Biochemist: The target is a ferrous iron transporter FeoA-like domain-containing protein from Planctomycetota, or possibly one domain of it: MVNSVVSLKTLLPGQFGEVFRLEGRPEDIHRLEEFGLGRGTRIEMFRAGNPCIVRMGSNKVCLRLDRALDVLVRSVG

The binder is a nanobody, starting from this sequence: QVQLVESGGGLAQAGGSLRLSCAASGRTSSISIMAWFRQPPGKEREFVAAGLWSGDYTYYADSVKGRFTISRDNAKNTVYLQMNSLKPEDTAVYYCAATGIGLLDGPEDYDYWGQGTQVTVSS

In silico complex, binder last:
């Protein structure tokens, strides 16, 4: 393991992570993948909190994460 | 269930101003973002502005930056679009939209929509 896996919601604004795993109901996971949040995608925590805003290139996605829906990332650094 | 009702549309002259309102009711606790989209005559619906329901983040289409301002009145569950320096190309039906998650400027990601309010800007 090169980097620890953490919940996306633990990132501070400006920090980057690489999507490792999506956790949730299948329909919610599918919806997140349609937004572009698939395994291997590099994302930036743009605005922390719940809901949070993450950036993937030019796209910004609003997410509401909890026990039932989470995004696990490998933090960069 | 969330219901959205727009108001404040009408006729304006180029260079003028209008303020649109979008009142939300029902399960508003499920809302994370509110947005304005518009559909010009004969064209597809396009993104105008979005903001977090909390009020601490706003995002605008390039074509309206500096002219339009999205804002919110928490006590009344109402979102506003202040439209200044209006141009004829701003003529459109304006729609309020809301969702819990999704791309900020992607209309397909918004779960709740209002009926629309017409804005007409004459030269």
């Amino acid at each position: 393991m090169v980097n620890s896996v953490v919940s996306l919601k633990t990132l501070l604004p400006g920090q980057f992570g690489e999507v490792f795993r999506l956790e949730g109901r299948p329909e919610d996971i599918h919806r997140l993948e349609e937004f572009g949040l698939g395994r291997g995608t590099r994302i930036e925590m743009f605005r922390a909190g719940n809901p949070c805003i993450v950036r993937m290139g030019s796209n910004k996605v609003c997410l509401r994460l909890d026990r039932a829906l989470d995004v696990l990332v490998r933090s960069v650094g | 269930q969330v219901q959205l009702v727009e108001s404040g549309g009408g006729l304006a002259q180029a260079g003028g101003s209008l303020r649109l309102s979008c009142a939300a009711s029902g399960r508003t606790s499920s809302i994370s973002i509110m947005a304005w989209f518009r559909q010009p005559p004969g064209k597809e619906r396009e993104f105008v502005a979005a903001g977090l329901w909390s009020g601490d983040y706003t995002y605008y289409a390039d074509s309206v930056k500096g002219r339009f301002t999205i804002s919110r009145d928490n006590a009344k569950n109402t979102v506003y679009l202040q439209m200044n320096s209006l141009k004829p190309e701003d003529t459109a039906v304006y729609y309020c939209a809301a969702t819990g998650i999704g791309l900020l400027d992607g209309p397909e990601d918004y779960d709740y929509w209002g009926q629309g309010t017409q804005v007409t800007v004459s030269s």

Where do they meet?

Structural biologist: At a site formed by the target's helical Arg31 and Phe35, strand residues including Phe46, Arg47, Ile53 and Asn59 through Leu63, and loop residues Pro51 and Arg64. Numbering runs sequentially along each chain, with no antibody scheme. All structures and binding effects here come from computation rather than measurement. Each candidate is compared with the reference, the best design so far.

Biochemist: Can you tell me whether changing the binder's serine 32 to alanine and leucine 104 to isoleucine makes it weaker?

Structural biologist: Yes, it is predicted to be weaker, so neither change is kept. In the reference, Ser32 in CDR1 rests against the target's Pro51 and hydrogen-bonds to Arg64. Leu104 in CDR3 lies along the target's Lys60, Val61 and Cys62. Alanine removes a hydroxyl and isoleucine moves a branch, but the candidate has no reliable pose, and this pair alone cannot assign blame.

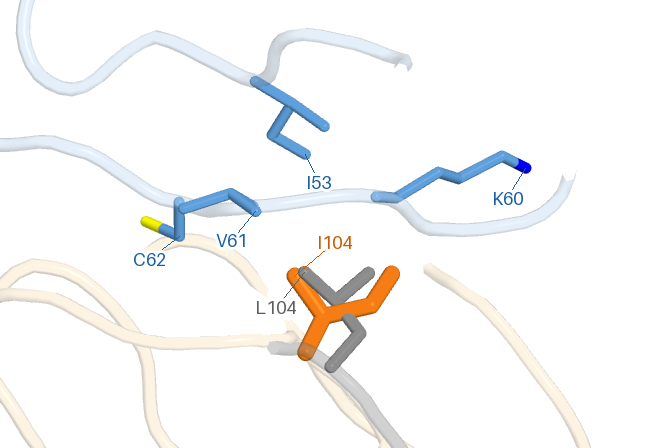
Leucine 104 to isoleucine, with the old side chain gray, the new one orange, and the target's Ile53, Lys60, Val61 and Cys62 blue. In every panel, a dashed line is a polar contact in that particular model; the text goes by what most predictions agree on, which may be fewer bonds.

Biochemist: Could aspartate 56 to lysine weaken the interaction?

Structural biologist: Yes, the prediction is a large loss. Asp56 in CDR2 forms a salt bridge with the target's Arg47. Lysine would put a positive charge beside another, which may explain why no convincing complex emerges.

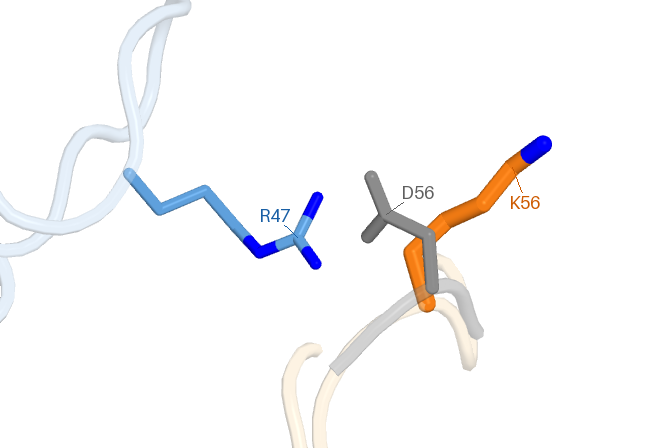
Aspartate 56 to lysine, beside the target's Arg47.

Biochemist: How would you characterise the impact of leucine 52 to isoleucine on the bound state?

Structural biologist: It is predicted to be destabilised. Leu52 in CDR2 sits against the target's Arg47 and Ile53. Isoleucine keeps Ile53 but trades Arg47 for Pro51. These side chains are equally large and similarly hydrophobic, so shape probably matters here.

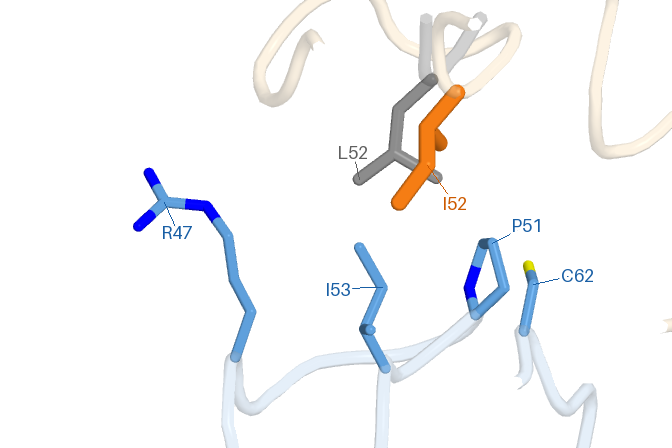
Leucine 52 to isoleucine, among the target's Arg47, Pro51, Ile53 and Cys62.

Biochemist: Tighter or looser binding after serine 29 to alanine?

Structural biologist: Neither, really, in the prediction. This CDR1 position only grazes the target's Arg64 with either residue, so its hydroxyl seems to contribute little. The reference keeps serine.

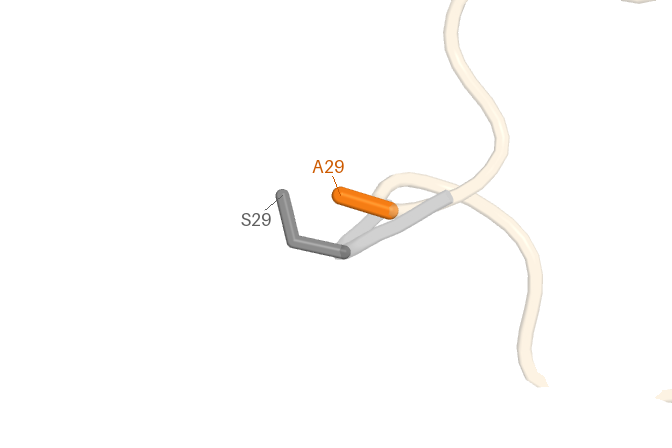
Serine 29 to alanine, with no target residue near enough to be drawn.

Biochemist: What is the expected outcome of serine 32 to glutamate relative to the reference?

Structural biologist: Binding is likely to be severely impaired, and the binder cannot be placed with confidence. An acid near the target's Arg64 sounds attractive, but serine already hydrogen-bonds there while nestling against Pro51. Glutamate may be too long for that space.

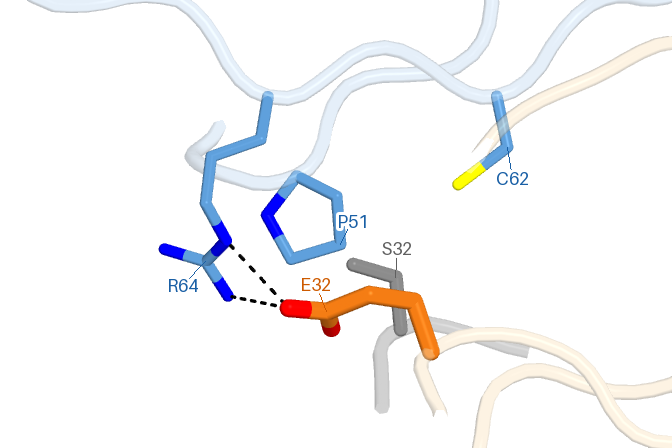
Serine 32 to glutamate, near the target's Pro51, Cys62 and Arg64.

Biochemist: If the reference acquires leucine 103 to valine and leucine 104 to alanine, which way does binding move?

Structural biologist: Steeply downward, by prediction, with no dependable pose. In CDR3, Leu103 touches the target's Asn59 and Val61, while Leu104 covers Lys60 through Cys62 and pairs its backbone with Lys60. Shrinking both plausibly removes too much nonpolar cover from this strand, though their effects cannot be separated.

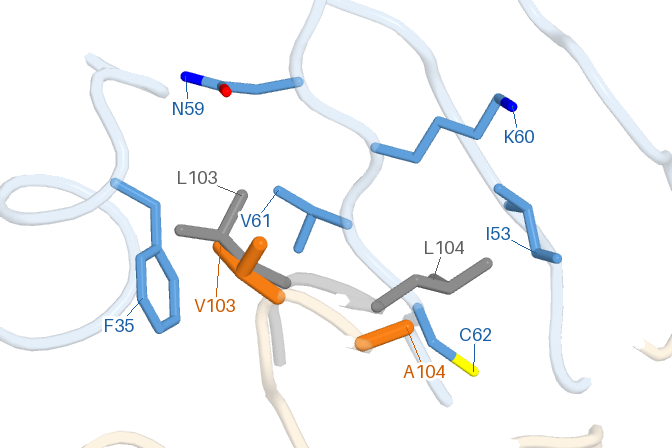
Leucine 103 to valine and leucine 104 to alanine, with the target's Phe35, Ile53 and Asn59 through Cys62.

Biochemist: Would leucine 52 to asparagine with leucine 104 to serine make a weaker binder?

Structural biologist: Yes, far weaker in the modelling, and its placement is uncertain. Both leucines meet nonpolar target surface, at Ile53 and Val61 respectively. Small polar replacements would cover less and be costly to strip of water, so either could contribute.

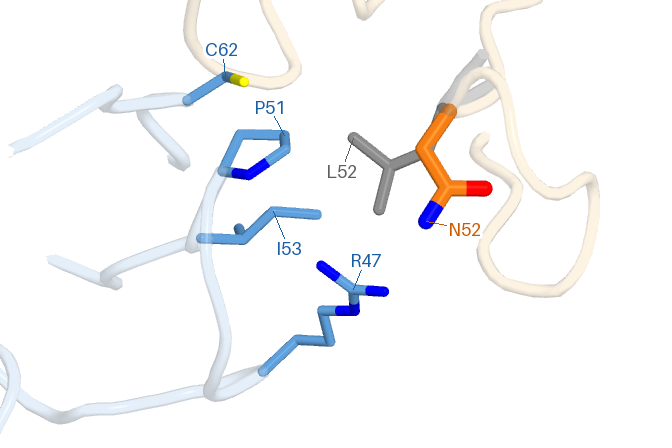
Leucine 52 to asparagine, overlaid on the reference's pose, with the target's Arg47, Pro51, Ile53 and Cys62.

Biochemist: Might serine 32 to valine weaken the interaction?

Structural biologist: Yes, it is expected to weaken it greatly, leaving no trustworthy pose. Valine might seem suited to the target's Pro51, but it adds bulk and has no hydroxyl to offer Arg64. Taken with glutamate, this suggests a need for something both small and polar.

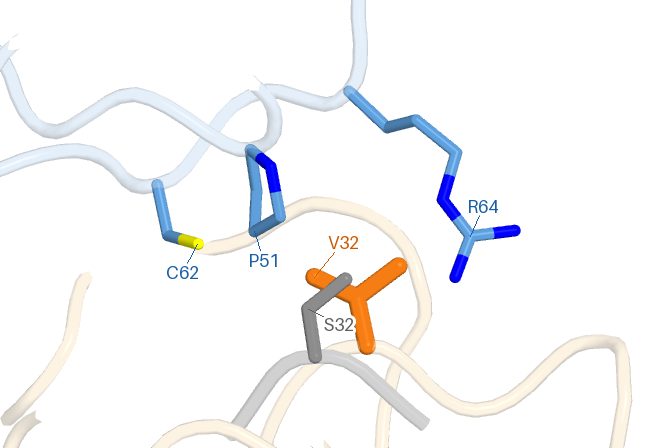
Serine 32 to valine, near the target's Pro51, Cys62 and Arg64.

Biochemist: What do leucine 52 to tryptophan and tyrosine 57 to phenylalanine do to the bound state?

Structural biologist: They strongly destabilise it in the prediction, and no clear arrangement emerges. Tyr57 in CDR2 lies against the target's Phe46 and Ile53 and hydrogen-bonds to Lys60. Phenylalanine keeps the ring without the hydroxyl, while tryptophan could crowd the space by Arg47 and Ile53. Either might be responsible.

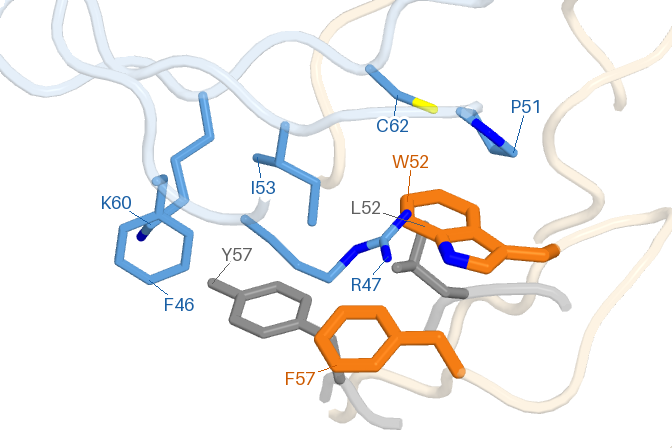
Leucine 52 to tryptophan and tyrosine 57 to phenylalanine, with target residues including Phe46, Arg47, Ile53 and Lys60.

Biochemist: Tighter or looser with leucine 104 to isoleucine alone?

Structural biologist: Tighter, as predicted, and this becomes the reference. Isoleucine retains the contact and backbone hydrogen bond with the target's Lys60, while exchanging Val61 and Cys62 for Ile53. Its branching near the backbone suits an extended strand, which may help. This also points to alanine at binder position 32 as the liability in the earlier pair.

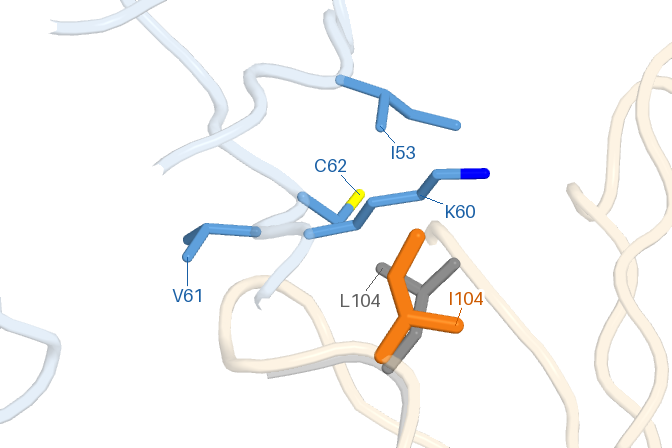
Leucine 104 to isoleucine, with the target's Ile53, Lys60, Val61 and Cys62.

Biochemist: How are isoleucine 31 to leucine and aspartate 109 to glutamate expected to compare with this reference?

Structural biologist: Binding is likely much impaired. Binder residue 31 in CDR1 keeps its backbone hydrogen bond to the target's Arg64. Residue 109 in CDR3 keeps its own to the target's Arg31, and still touches Phe35. A backbone hydrogen bond between the binder's Ser29 and Arg64 disappears, but the contacts do not really explain so large a drop.

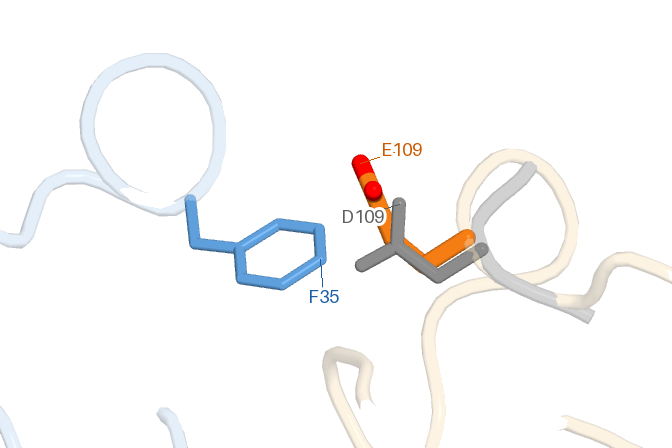
Aspartate 109 to glutamate, beside the target's Phe35.

Biochemist: Suppose the reference acquires leucine 52 to histidine and glycine 102 to threonine. Where does binding go?

Structural biologist: Far downward, the modelling suggests, without a settled pose. Gly102 in CDR3 pairs backbone to backbone with the target's Cys62, and a side chain could obstruct that close approach. Histidine also brings a polar ring to leucine's place beside Ile53, so the cause is ambiguous.

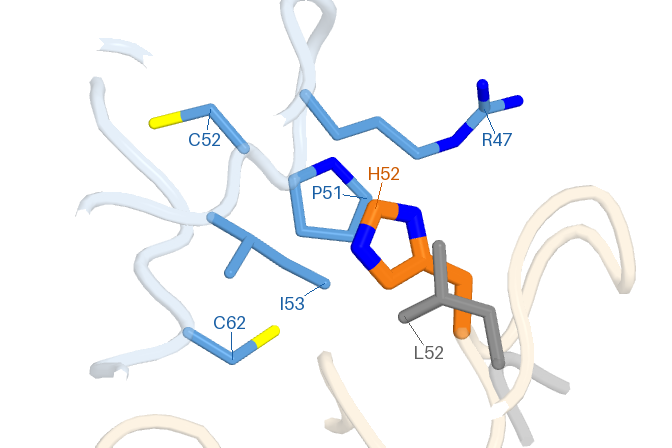
Leucine 52 to histidine, with target residues including Arg47, Pro51 and Ile53.

Biochemist: I wonder whether serine 32 to glutamine plus aspartate 111 to arginine gives a weaker binder.

Structural biologist: Yes, a much weaker one is predicted, with the pose unresolved. Asp111 in CDR3 forms a salt bridge with the target's Arg31, which arginine would tend to repel. Glutamine can hydrogen-bond, but may be too large for serine's niche by Pro51. Both are plausible causes.

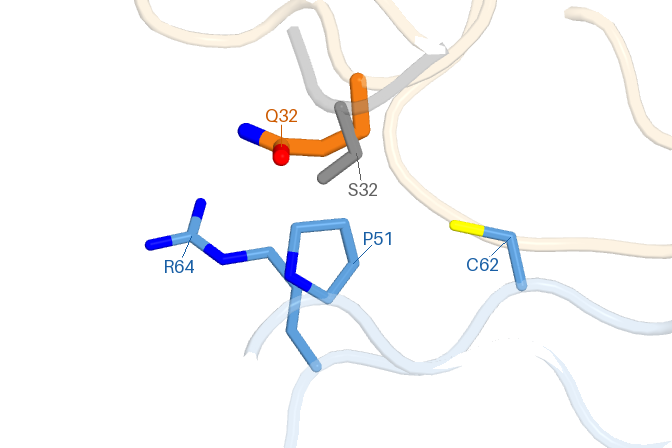
Serine 32 to glutamine, near the target's Pro51, Cys62 and Arg64.

Biochemist: Could tyrosine 59 to aspartate weaken the interaction?

Structural biologist: Unlikely; it is predicted to strengthen it, and the change joins Ile104 in the reference. The binder's Tyr59 in CDR2 only brushes the target's Lys60, whereas aspartate forms a salt bridge with it. That charge pairing probably drives the gain. Meanwhile, the binder's Ile101 picks up contact with Cys62 and loses its backbone hydrogen bond to the target's Arg31.

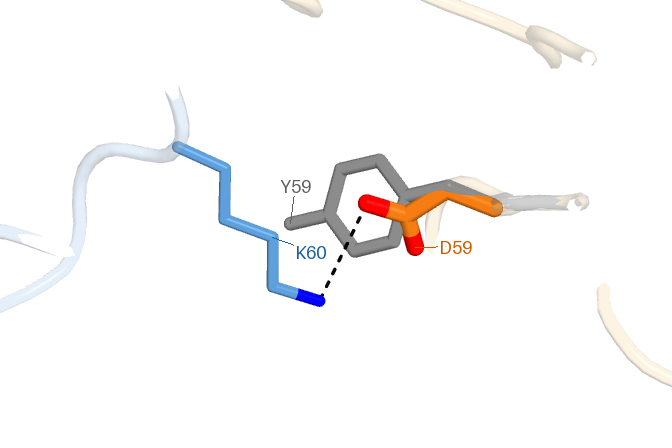
Tyrosine 59 to aspartate, beside the target's Lys60.

Biochemist: How would you describe the bound state after leucine 52 to phenylalanine and glycine 102 to serine?

Structural biologist: Heavily destabilised, by prediction, with no credible placement. Phenylalanine is hydrophobic but broader and stiffer than the leucine that fits against the target's Arg47 and Ile53. Even serine might disturb the backbone pairing with Cys62. Glycine is again changed alongside Leu52, so its own importance remains an inference.

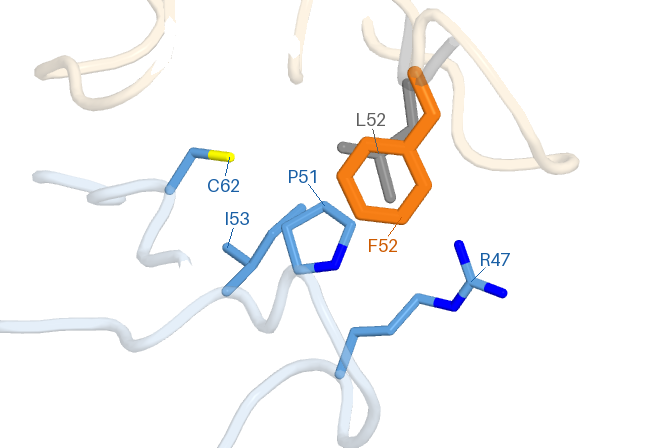
Leucine 52 to phenylalanine, among the target's Arg47, Pro51, Ile53 and Cys62.

Biochemist: Tighter or looser after serine 54 to leucine and tyrosine 57 to arginine?

Structural biologist: Much looser in the prediction, and the pose is in doubt. Ser54 in CDR2 only skims the target's Arg47, and leucine adds bulk there. Arginine removes the aromatic ring from Phe46 and Ile53 and brings positive charge near Lys60. That looks the likelier cause, but it is not isolated.

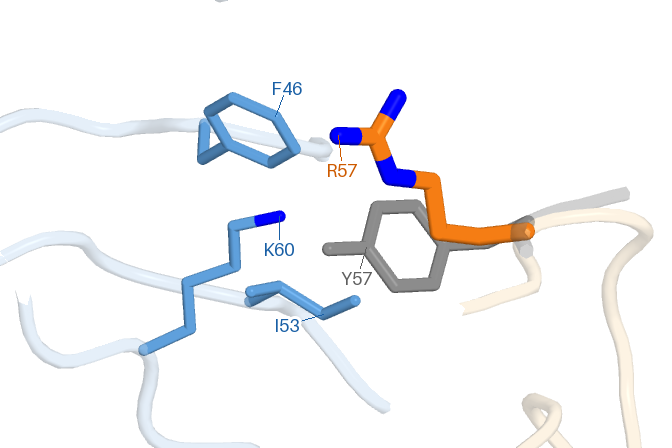
Tyrosine 57 to arginine, with the target's Phe46, Ile53 and Lys60.

Biochemist: What outcome do you expect from aspartate 109 to glycine?

Structural biologist: Predicted binding is comparable to the reference, which stays as it is. Aspartate leans on the target's Phe35; glycine makes only glancing contact with that ring and Arg31. The binder's Ile101 loses Arg31, Phe35 and Cys62, but Leu103 gains Phe35, Ile104 gains Cys62, and Tyr57 hydrogen-bonds to Lys60. These shifts may offset one another.

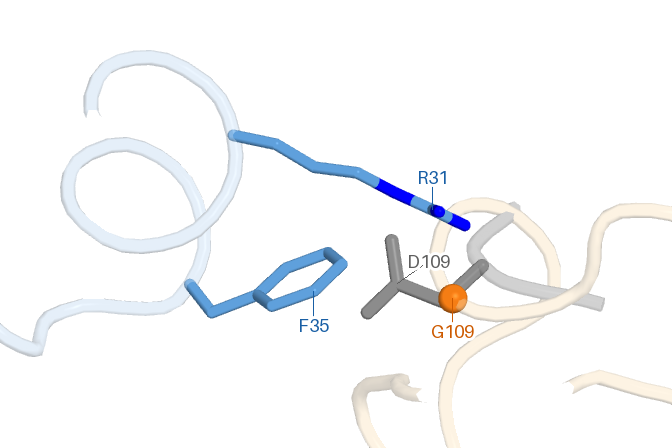
Aspartate 109 to glycine, near the target's Arg31 and Phe35.

Biochemist: If the reference takes on leucine 103 to valine and aspartate 105 to tyrosine, which direction does binding move?

Structural biologist: Upward, the prediction says, and both changes are kept. Valine stays against the target's Asn59 and trades Val61 for Phe35. Asp105 in CDR3 has no lasting target contact, whereas tyrosine lies against Asn59 and Lys60. The binder's Tyr57 also regains its hydrogen bond to Lys60. The new ring plausibly adds useful surface, though neither change can take the credit alone. Valine is evidently tolerated here, which casts suspicion on its earlier partner, Ala104.

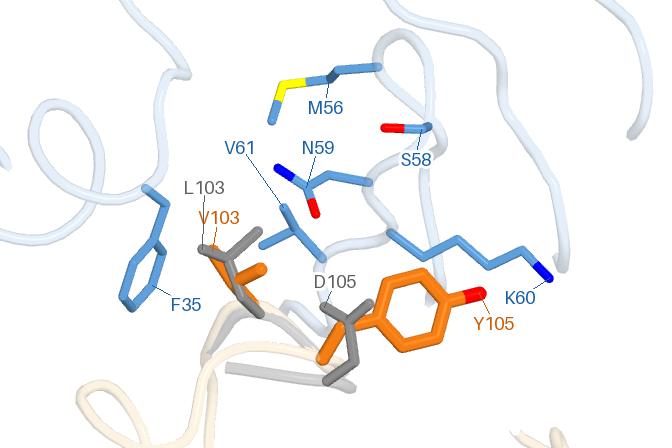
Leucine 103 to valine and aspartate 105 to tyrosine, with target residues including Phe35, Asn59, Lys60 and Val61.

Biochemist: Which design is best overall?

Structural biologist: The one carrying Asp59, Val103, Ile104 and Tyr105. It is predicted to bind far better than the starting nanobody, with a confidently modelled interface. Its sequence is: QVQLVESGGGLAQAGGSLRLSCAASGRTSSISIMAWFRQPPGKEREFVAAGLWSGDYTDYADSVKGRFTISRDNAKNTVYLQMNSLKPEDTAVYYCAATGIGVIYGPEDYDYWGQGTQVTVSS

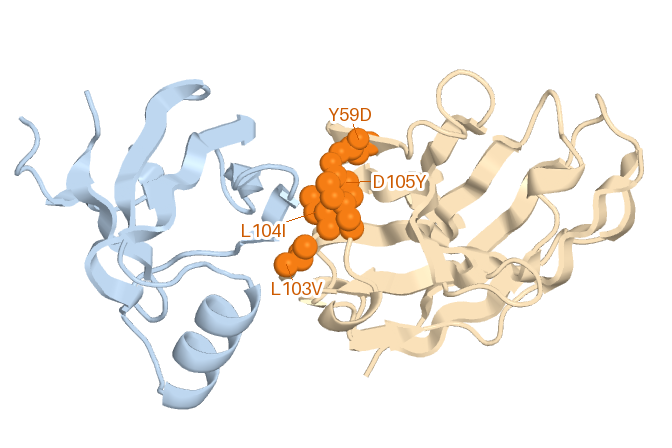
The whole final complex, with the target pale blue, the binder pale orange, and side chains that differ from the start as orange spheres.

Biochemist: So what does this target want from a binder?

Structural biologist: The predictions favor a CDR3 that pairs with the target's exposed strand, Gly102 with Cys62 and Ile104 with Lys60, surrounded by nonpolar cover from Ile101, Val103 and Tyr105. They favor acids facing the target's positive charges: Asp56 for Arg47, Asp59 for Lys60 and Asp111 for Arg31. Around the target's Ile53 they favor Leu52 and the ring of Tyr57, and beside Pro51 and Arg64, the small hydroxyl side chain of Ser32.

They argue against reversing the charge at binder position 56, enlarging Ser32 or removing its hydroxyl, and reshaping Leu52. Shrinking residue 104, adding a side chain at 102, replacing Tyr57 and making 111 positive also look risky, although that evidence comes from paired changes. Position 29 tolerates alanine and 109 tolerates glycine, with no predicted gain from either.